A shallow-looking list of side chains can hide a hard chemical problem: this site on a Nocardia peptidase S1 domain-containing protein is made largely of loops rich in aromatic and aliphatic residues, and a helical binder had to fit their irregular shapes while keeping its own fold. The binder was a 68-residue minibinder. Every statement about binding here rests on a predicted interface, with structures and outcomes alike computed rather than measured.

Target sequence: MKLETTISAAFCALGLAILPAAQAHADDRVIVGPGTSIGVCTIASVGTDKHGNLVALTAGHCMRVPNQRVSVGGRDVGFFAAWSSTWPSEPFREDAQLDYAVIQLDPKVVKPTNLTPAGRRVDRITPYPDPRQLLCKYGQVTEHTCGNMLERDGNAVRSWQLAFPGDSGGPAYADSGLVGIASSVNLLRIWAPIQFTGISGVLADLAAQGGVGAGFTPVG

Starting binder, the initial lead: QMRREESKNKEDLLEFLRDYLGFLFLMQREAKKKVPKSWGDDYDGFLASVEEAKAEVRKLIKEAEAAN

In silico complex, binder last:
């Protein structure tokens, strides 16, 4: 008479244990987008390339070694797969023109977003916004700050706004348009101490290489 | 006439330099609040660069004041 209870308890317990595990895995993806922290650096944008890869942009000086693994919140999310044609020498200079690198993300681990942690959308490429617009950035240390675009020197875009080490790699944006990638601070450059790598030069350099990151488009 | 214009340009330069000095003090205060102590040499290097910039701006202010 209790055979059904014994068999039912064994099957139910086994079945219930399997079901919760499957649902827990579905909820485990890591949100990655503009402003996501990757240790001592910040992500500028997440999107797709012309090869169908899920990728993120950040500063080139954030990569210590070629193909370095990347973690978000203690989770391995991918690796540096492409970088500036001037790496390693130029991206570590305060006046770098092409301080960028590309992380190939694992789409099974990552849930992409176009929102900064402050809820601001960065969903398009705007390499040459109206210079009267405020240039905003998101960095993991100073979060959302804005300043005037005071200078453009080749592919470098410069401003006067609060930014610290650790904000490197984060997005510079005007409205919802990505303008550049946070690169360096030079406080002796009194007019415009904060420098961003302009996104137009990044996209051109990636296109010339033709590899991972070529044809980058932010997730919409 | 020329001295008035020079005085106005000097006042504008001094206002800018004093505003930038204030910005450097803001950066120093915010860095002490927001940057994790565990960042070590990067934090110390940044604070050193703030002190270097403050010294340079103070020098420029003194030079601008003495230009009269």
């Amino acid at each position: 008479m209790k055979l059904e209870t014994t068999i039912s308890a064994a099957f139910c317990a086994l079945g219930l244990a399997i079901l919760p595990a499957a649902q827990a895995h579905a909820d485990d993806r890591v949100i990655v987008g503009p402003g996501t922290s990757i240790g001592v650096c910040t992500i500028a944008s997440v999107g797709t390339d012309k090869h169908g890869n899920l990728v993120a942009l950040t500063a080139g000086h954030c990569m210590r070694v070629p193909n370095q693994r990347v973690s978000v919140g203690g989770r391995d999310v991918g690796f540096f797969a492409a970088w500036s044609s001037t790496w390693p020498s130029e991206p570590f200079r305060e006046d770098a023109q092409l301080d960028y690198a590309v992380i190939q993300l694992d789409p099974k681990v990552v849930k992409p977003t176009n929102l900064t942690p402050a809820g601001r959308r960065v969903d398009r490429i705007t390499p040459y916004p109206d210079p009267r617009q405020l240039l905003c950035k998101y960095g993991q240390v100073t979060e959302h700050t804005c300043g005037n675009m005071l200078e453009r020197d080749g592919n470098a875009v410069r401003s006067w706004q609060l930014a610290f080490p650790g904000d490197s790699g984060g997005p510079a944006y005007a409205d919802s348009g990505l303008v550049g990638i946070a690169s360096s601070v030079n406080l002796l450059r009194i007019w415009a101490p904060i420098q961003f790598t302009g996104i137009s030069g990044v996209l051109a350099d990636l296109a010339a290489q033709g590899g991972v990151g070529a044809g980058f488009t932010p997730v919409g | 006439q020329m001295r008035r214009e020079e005085s106005k340009n000097k006042e504008d330069l001094l206002e800018f330099l004093r505003d930038y000095l204030g910005f450097l003090f803001l950066m120093q205060r915010e860095a002490k609040k927001k940057v994790p102590k565990s960042w070590g040499d990067d934090y110390d290097g940044f604070l050193a660069s703030v002190e270097e910039a403050k010294a340079e701006v103070r020098k420029l202010i003194k030079e601008a004041e003495a230009a009269n």

## Mutant 1: positions 46 and 52

Changing binder phenylalanine 46 to tryptophan and glutamate 52 to isoleucine gave a mutant that greatly underperformed the start in silico. On the second helix, Phe46 had rested against target Phe164 and Pro165, and Glu52 against target Leu188. The mutant could not be placed reliably, and neither substitution could be singled out.

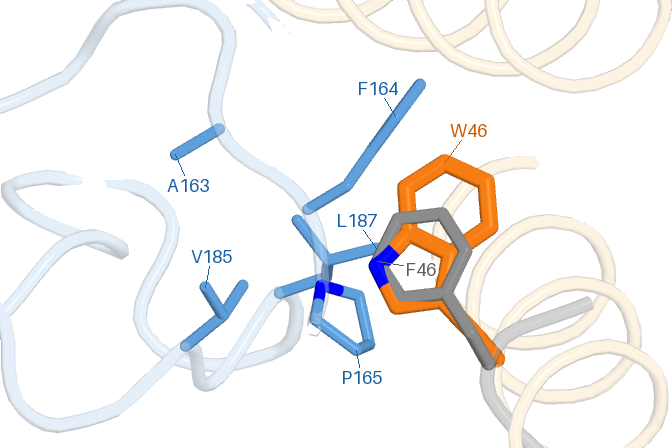
Phenylalanine 46 to tryptophan, with the old side chain in gray, the new one in orange and target residues, including Phe164 and Pro165, in blue. Dashes in these pictures mark polar contacts in a single prediction; the text goes by what most predictions agree on, which may be fewer bonds.

## Mutant 2: positions 16 and 20

Phenylalanine 16 to tyrosine with tyrosine 20 to phenylalanine underperformed by a wide margin in silico. Binder Tyr16 gained a hydrogen bond to the backbone of target Ile190 but left target Trp160. Binder Phe20 kept its packing but, lacking a hydroxyl, lost the hydrogen bond to the backbone of target Leu187. The new bond apparently could not offset these losses.

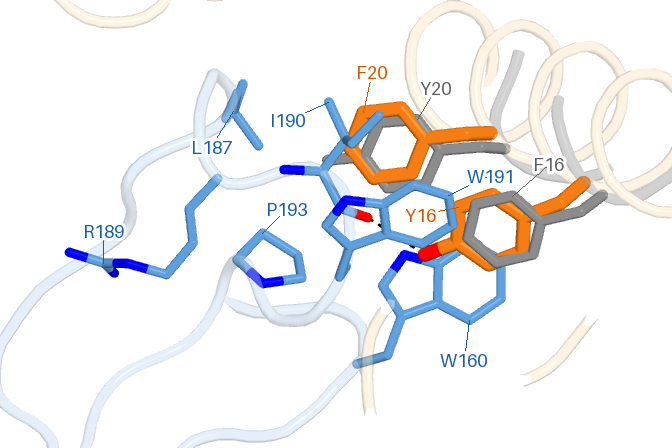
Phenylalanine 16 to tyrosine and tyrosine 20 to phenylalanine, near target Trp160, Leu187 and Ile190.

## Mutant 3: position 20

Tyrosine 20 to isoleucine underperformed the current lead in silico. Ile20 retained target Trp160 but lost Ile190, Pro193 and the Leu187 hydrogen bond. Binder Phe16 also slipped off target Trp160 and Ile190, suggesting that the tyrosine helped seat this stretch of the first helix.

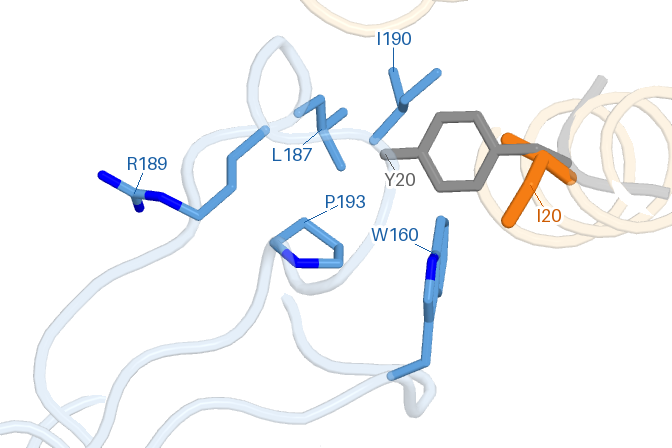
Tyrosine 20 to isoleucine, among target Trp160, Leu187, Ile190 and Pro193.

## Mutant 4: position 24

With leucine 24 changed to aspartate, the binder underperformed severely in silico. Leu24 had lain against target Leu187, and the mutant had no dependable pose. Burying a carboxylate beside a hydrocarbon side chain was probably too costly.

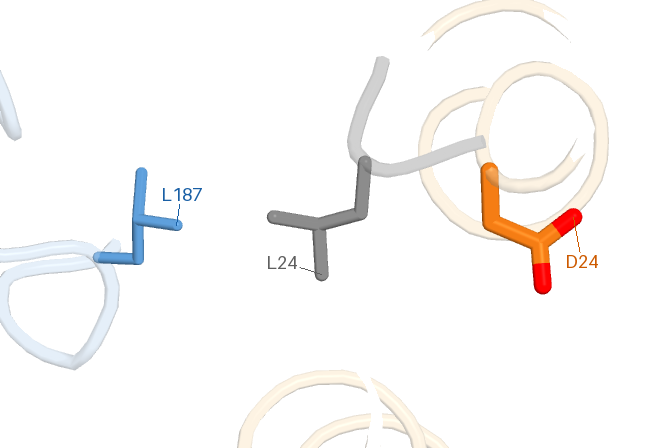
Leucine 24 to aspartate beside target Leu187, with the mutant overlaid on the earlier pose.

## Mutant 5: position 23

Phenylalanine 23 to tryptophan outperformed the start in silico and became the current lead. Phe23 had touched target Trp160 and Gln161, whereas Trp23 met Trp160, Leu187 and Pro193, taking over the proline from binder Tyr20. The larger indole seemed to bridge these nonpolar residues better.

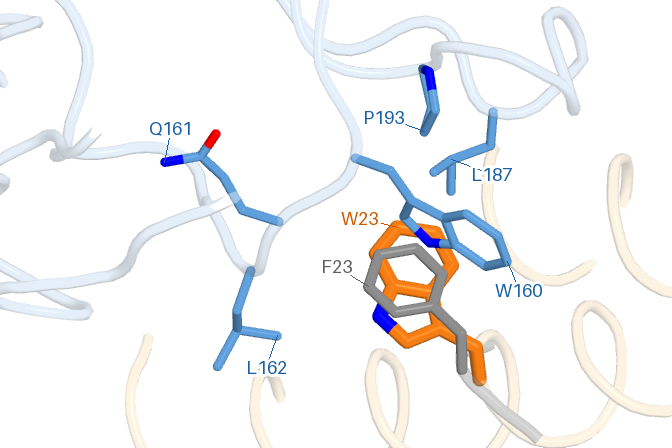
Phenylalanine 23 to tryptophan, among target Trp160, Leu187 and Pro193.

## Mutant 6: positions 20 and 60

Tyrosine 20 to histidine plus leucine 60 to lysine heavily underperformed the new lead in silico. Tyr20 had contacted target Trp160 and Ile190 and bonded to the Leu187 backbone, while Leu60 only grazed Ile190. No trustworthy pose emerged. The shorter histidine may have missed the hydrogen bond, though the added charge could also have mattered.

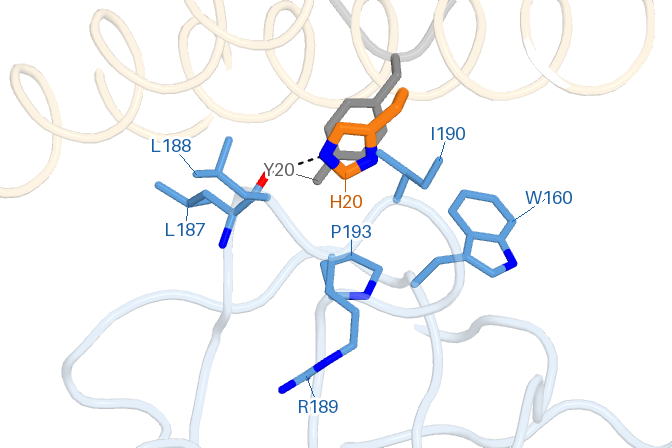
Tyrosine 20 to histidine, near target Trp160, Leu187 and Ile190.

## Mutant 7: positions 27 and 39

Together, methionine 27 to threonine and tryptophan 39 to tyrosine outperformed the current lead in silico, and both were carried forward. Thr27 kept methionine's contact with target Phe164. In the binder's loop, Tyr39 held target Val40, Val141, Pro165 and Gly166 but released Gln140, while binder Trp23 gained target Leu162. Smaller side chains may have allowed closer seating, but their separate contributions were unknown.

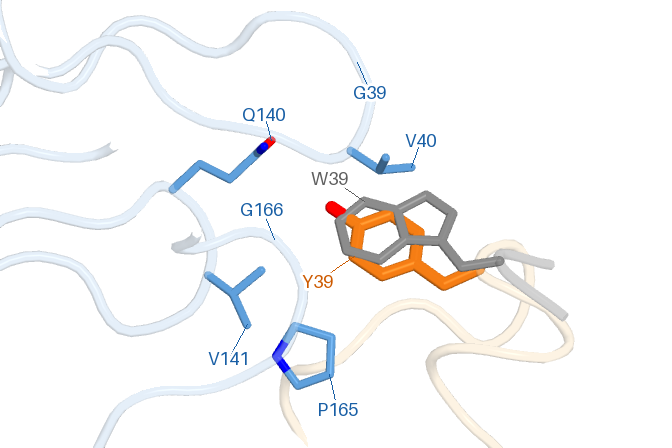
Tryptophan 39 to tyrosine, by target Val40, Val141 and Pro165.

## Mutant 8: position 34

Lysine 34 to aspartate greatly underperformed in silico. Lys34 had merely brushed target Val141 and the mutant's placement was uncertain, so contacts did not explain the result. Charge reversal or aspartate's poor helix propensity might have been responsible.

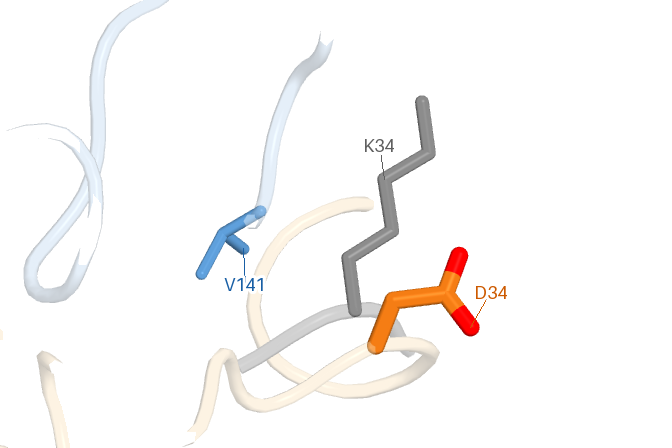
Lysine 34 to aspartate near target Val141, with the mutant overlaid on the earlier pose.

## Mutant 9: positions 24 and 46

The mutant combining leucine 24 to isoleucine and phenylalanine 46 to tryptophan underperformed the current lead by far in silico. Ile24 lost target Leu187, and Trp46 kept target Phe164 and Pro165 but lost Val185. Binder Trp23 left target Leu162, although binder Tyr39 gained a hydrogen bond to target Gln140. Both substitutions preserved hydrophobic character, which pointed to shape as the problem.

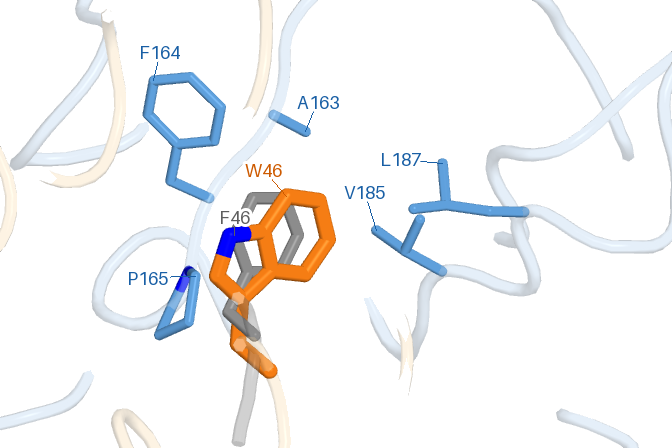
Phenylalanine 46 to tryptophan, beside target Phe164, Pro165 and Val185.

## Mutant 10: position 54

Lysine 54 to isoleucine roughly matched the current lead in silico and was not kept. Neither side chain made lasting contact with the target, so the added hydrophobicity presumably had nothing there to cover.

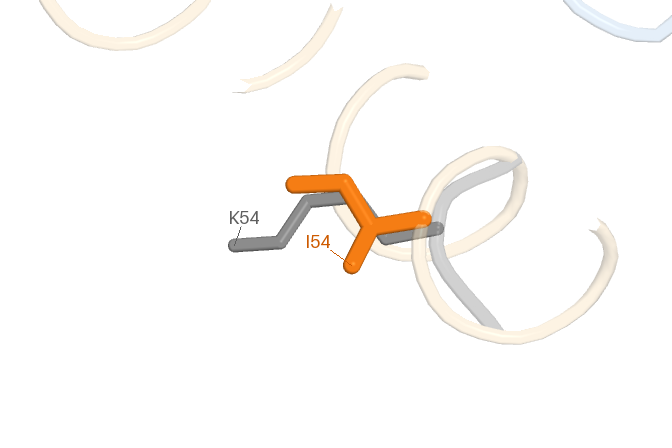
Lysine 54 to isoleucine, with no target residue near enough to draw.

## Mutant 11: positions 20 and 49

Pairing tyrosine 20 to valine with serine 49 to tyrosine made the binder underperform badly in silico. Val20 still touched target Trp160 and Ile190 but lost the Leu187 backbone bond. Where Ser49 had skimmed target Leu187, Tyr49 packed against Arg93, Asn186 and Leu187 and hydrogen-bonded to the latter two. Reaching the same backbone from the other helix was evidently not enough.

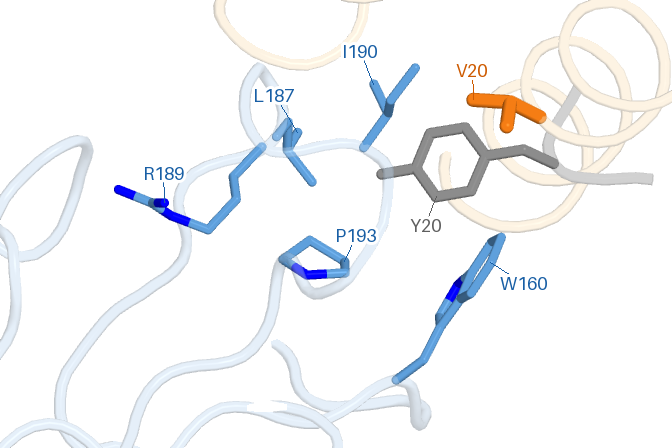
Tyrosine 20 to valine, near target Trp160, Leu187 and Ile190.

## Mutant 12: position 40

In silico, binder glycine 40 to proline underperformed the current lead. Neither residue steadily touched the target, but neighbouring Tyr39 lost target Val141, Pro165 and Gly166, while binder Lys34 gained target Phe164. Proline's restricted backbone probably reshaped the loop.

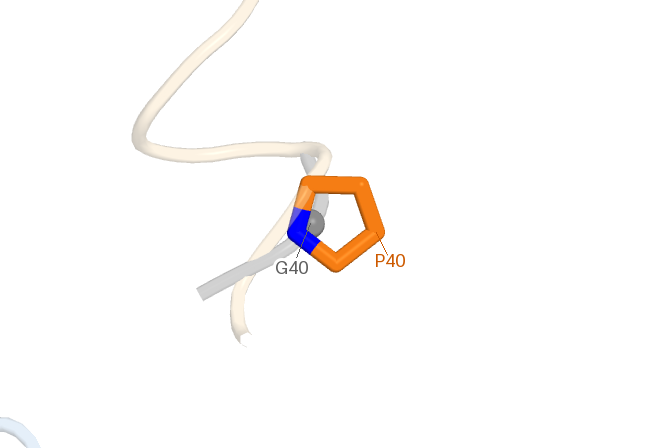
Glycine 40 to proline, with no target residue in drawing range.

## Mutant 13: position 27

Threonine 27 to asparagine performed about level with the current lead in silico, and threonine stayed. Asn27 still met target Phe164, though binder Phe46 lost target Val185. Either small polar residue appeared acceptable here.

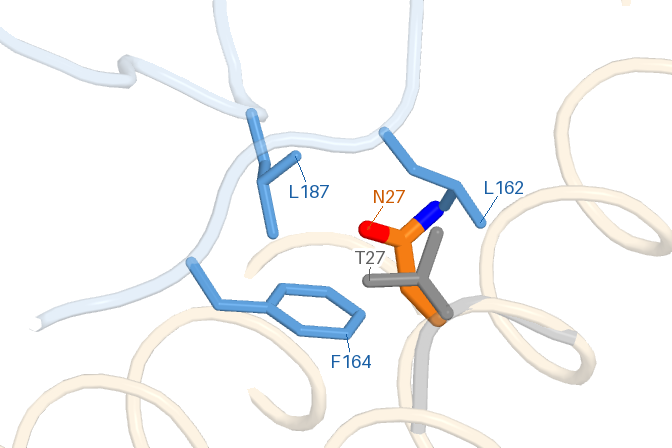
Threonine 27 to asparagine, by target Leu162, Phe164 and Leu187.

## Mutant 14: positions 22 and 66

Glycine 22 to alanine with alanine 66 to glutamate made little difference in silico, leaving the lead unchanged. Neither helical position engaged the target consistently, before or after.

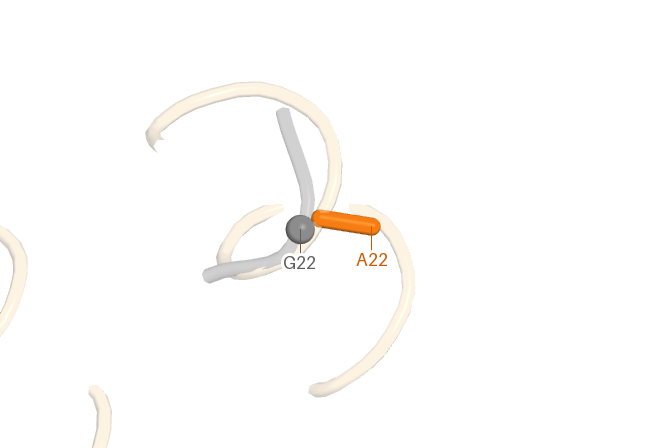
Glycine 22 to alanine, with no target residue close enough to show.

## Mutant 15: position 46

Phenylalanine 46 to tyrosine was on a par with the current lead in silico and was not adopted. Tyr46 retained target Phe164 and Pro165 and traded Val185 for Leu187, while binder Thr27 lost Phe164. Keeping a six-membered ring likely preserved the essential fit.

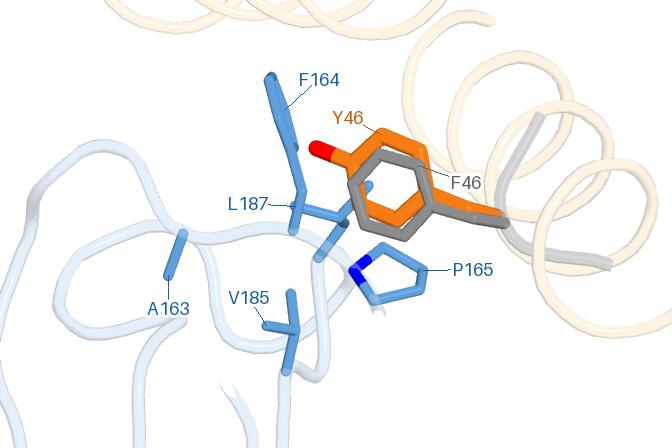
Phenylalanine 46 to tyrosine, among target Phe164, Pro165, Val185 and Leu187.

## Mutant 16: position 7

Serine 7 to valine outperformed the current lead in silico and was kept. Ser7 had made no persistent contact, whereas Val7 lay against target Trp191. Binder Gln1 also packed against target Trp160 and bonded to its backbone, and binder Arg3 reached target Asn148. A nonpolar contact with the indole may have anchored the N-terminal loop.

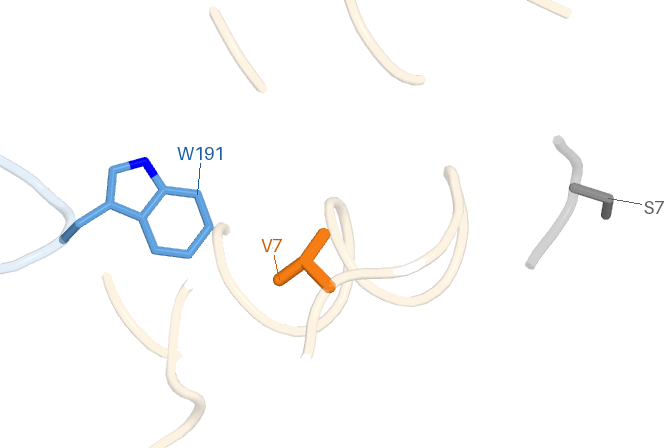
Serine 7 to valine beside target Trp191, with the old binder overlaid on the new pose.

## The resulting design

Mutant 16 was the best overall and far outperformed the start in silico. It carried serine 7 to valine, phenylalanine 23 to tryptophan, methionine 27 to threonine and tryptophan 39 to tyrosine.

Final sequence: QMRREEVKNKEDLLEFLRDYLGWLFLTQREAKKKVPKSYGDDYDGFLASVEEAKAEVRKLIKEAEAAN

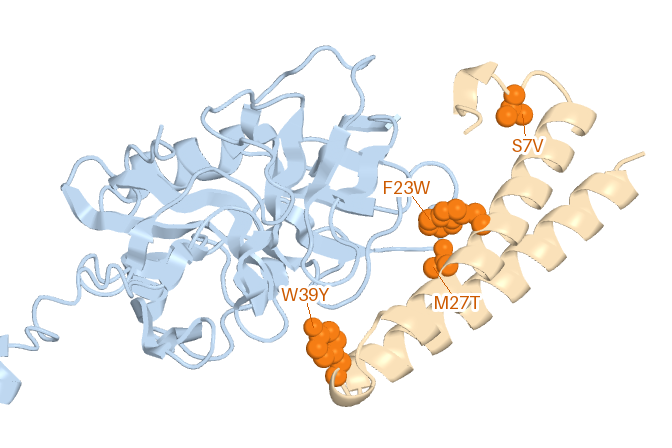
The final complex, with the target pale blue, the binder pale orange and side chains differing from the start as orange spheres.

The predictions favored aromatic residues at binder positions 16, 20 and 23 around target Trp160: phenylalanine for packing, tyrosine to bond with the target's Leu187 backbone, and tryptophan to span the surface out to Pro193. They also favored binder Leu24 against target Leu187 and Val7 against target Trp191. Around target Phe164 and Pro165, the preferred binders had phenylalanine or tyrosine at 46, and tyrosine at 39 together with a small polar residue at 27.

The predictions argued against replacing Tyr20, placing aspartate at 24 or 34, or putting proline at 40. Tryptophan at 46 was also suspect, although it was tested only alongside other substitutions.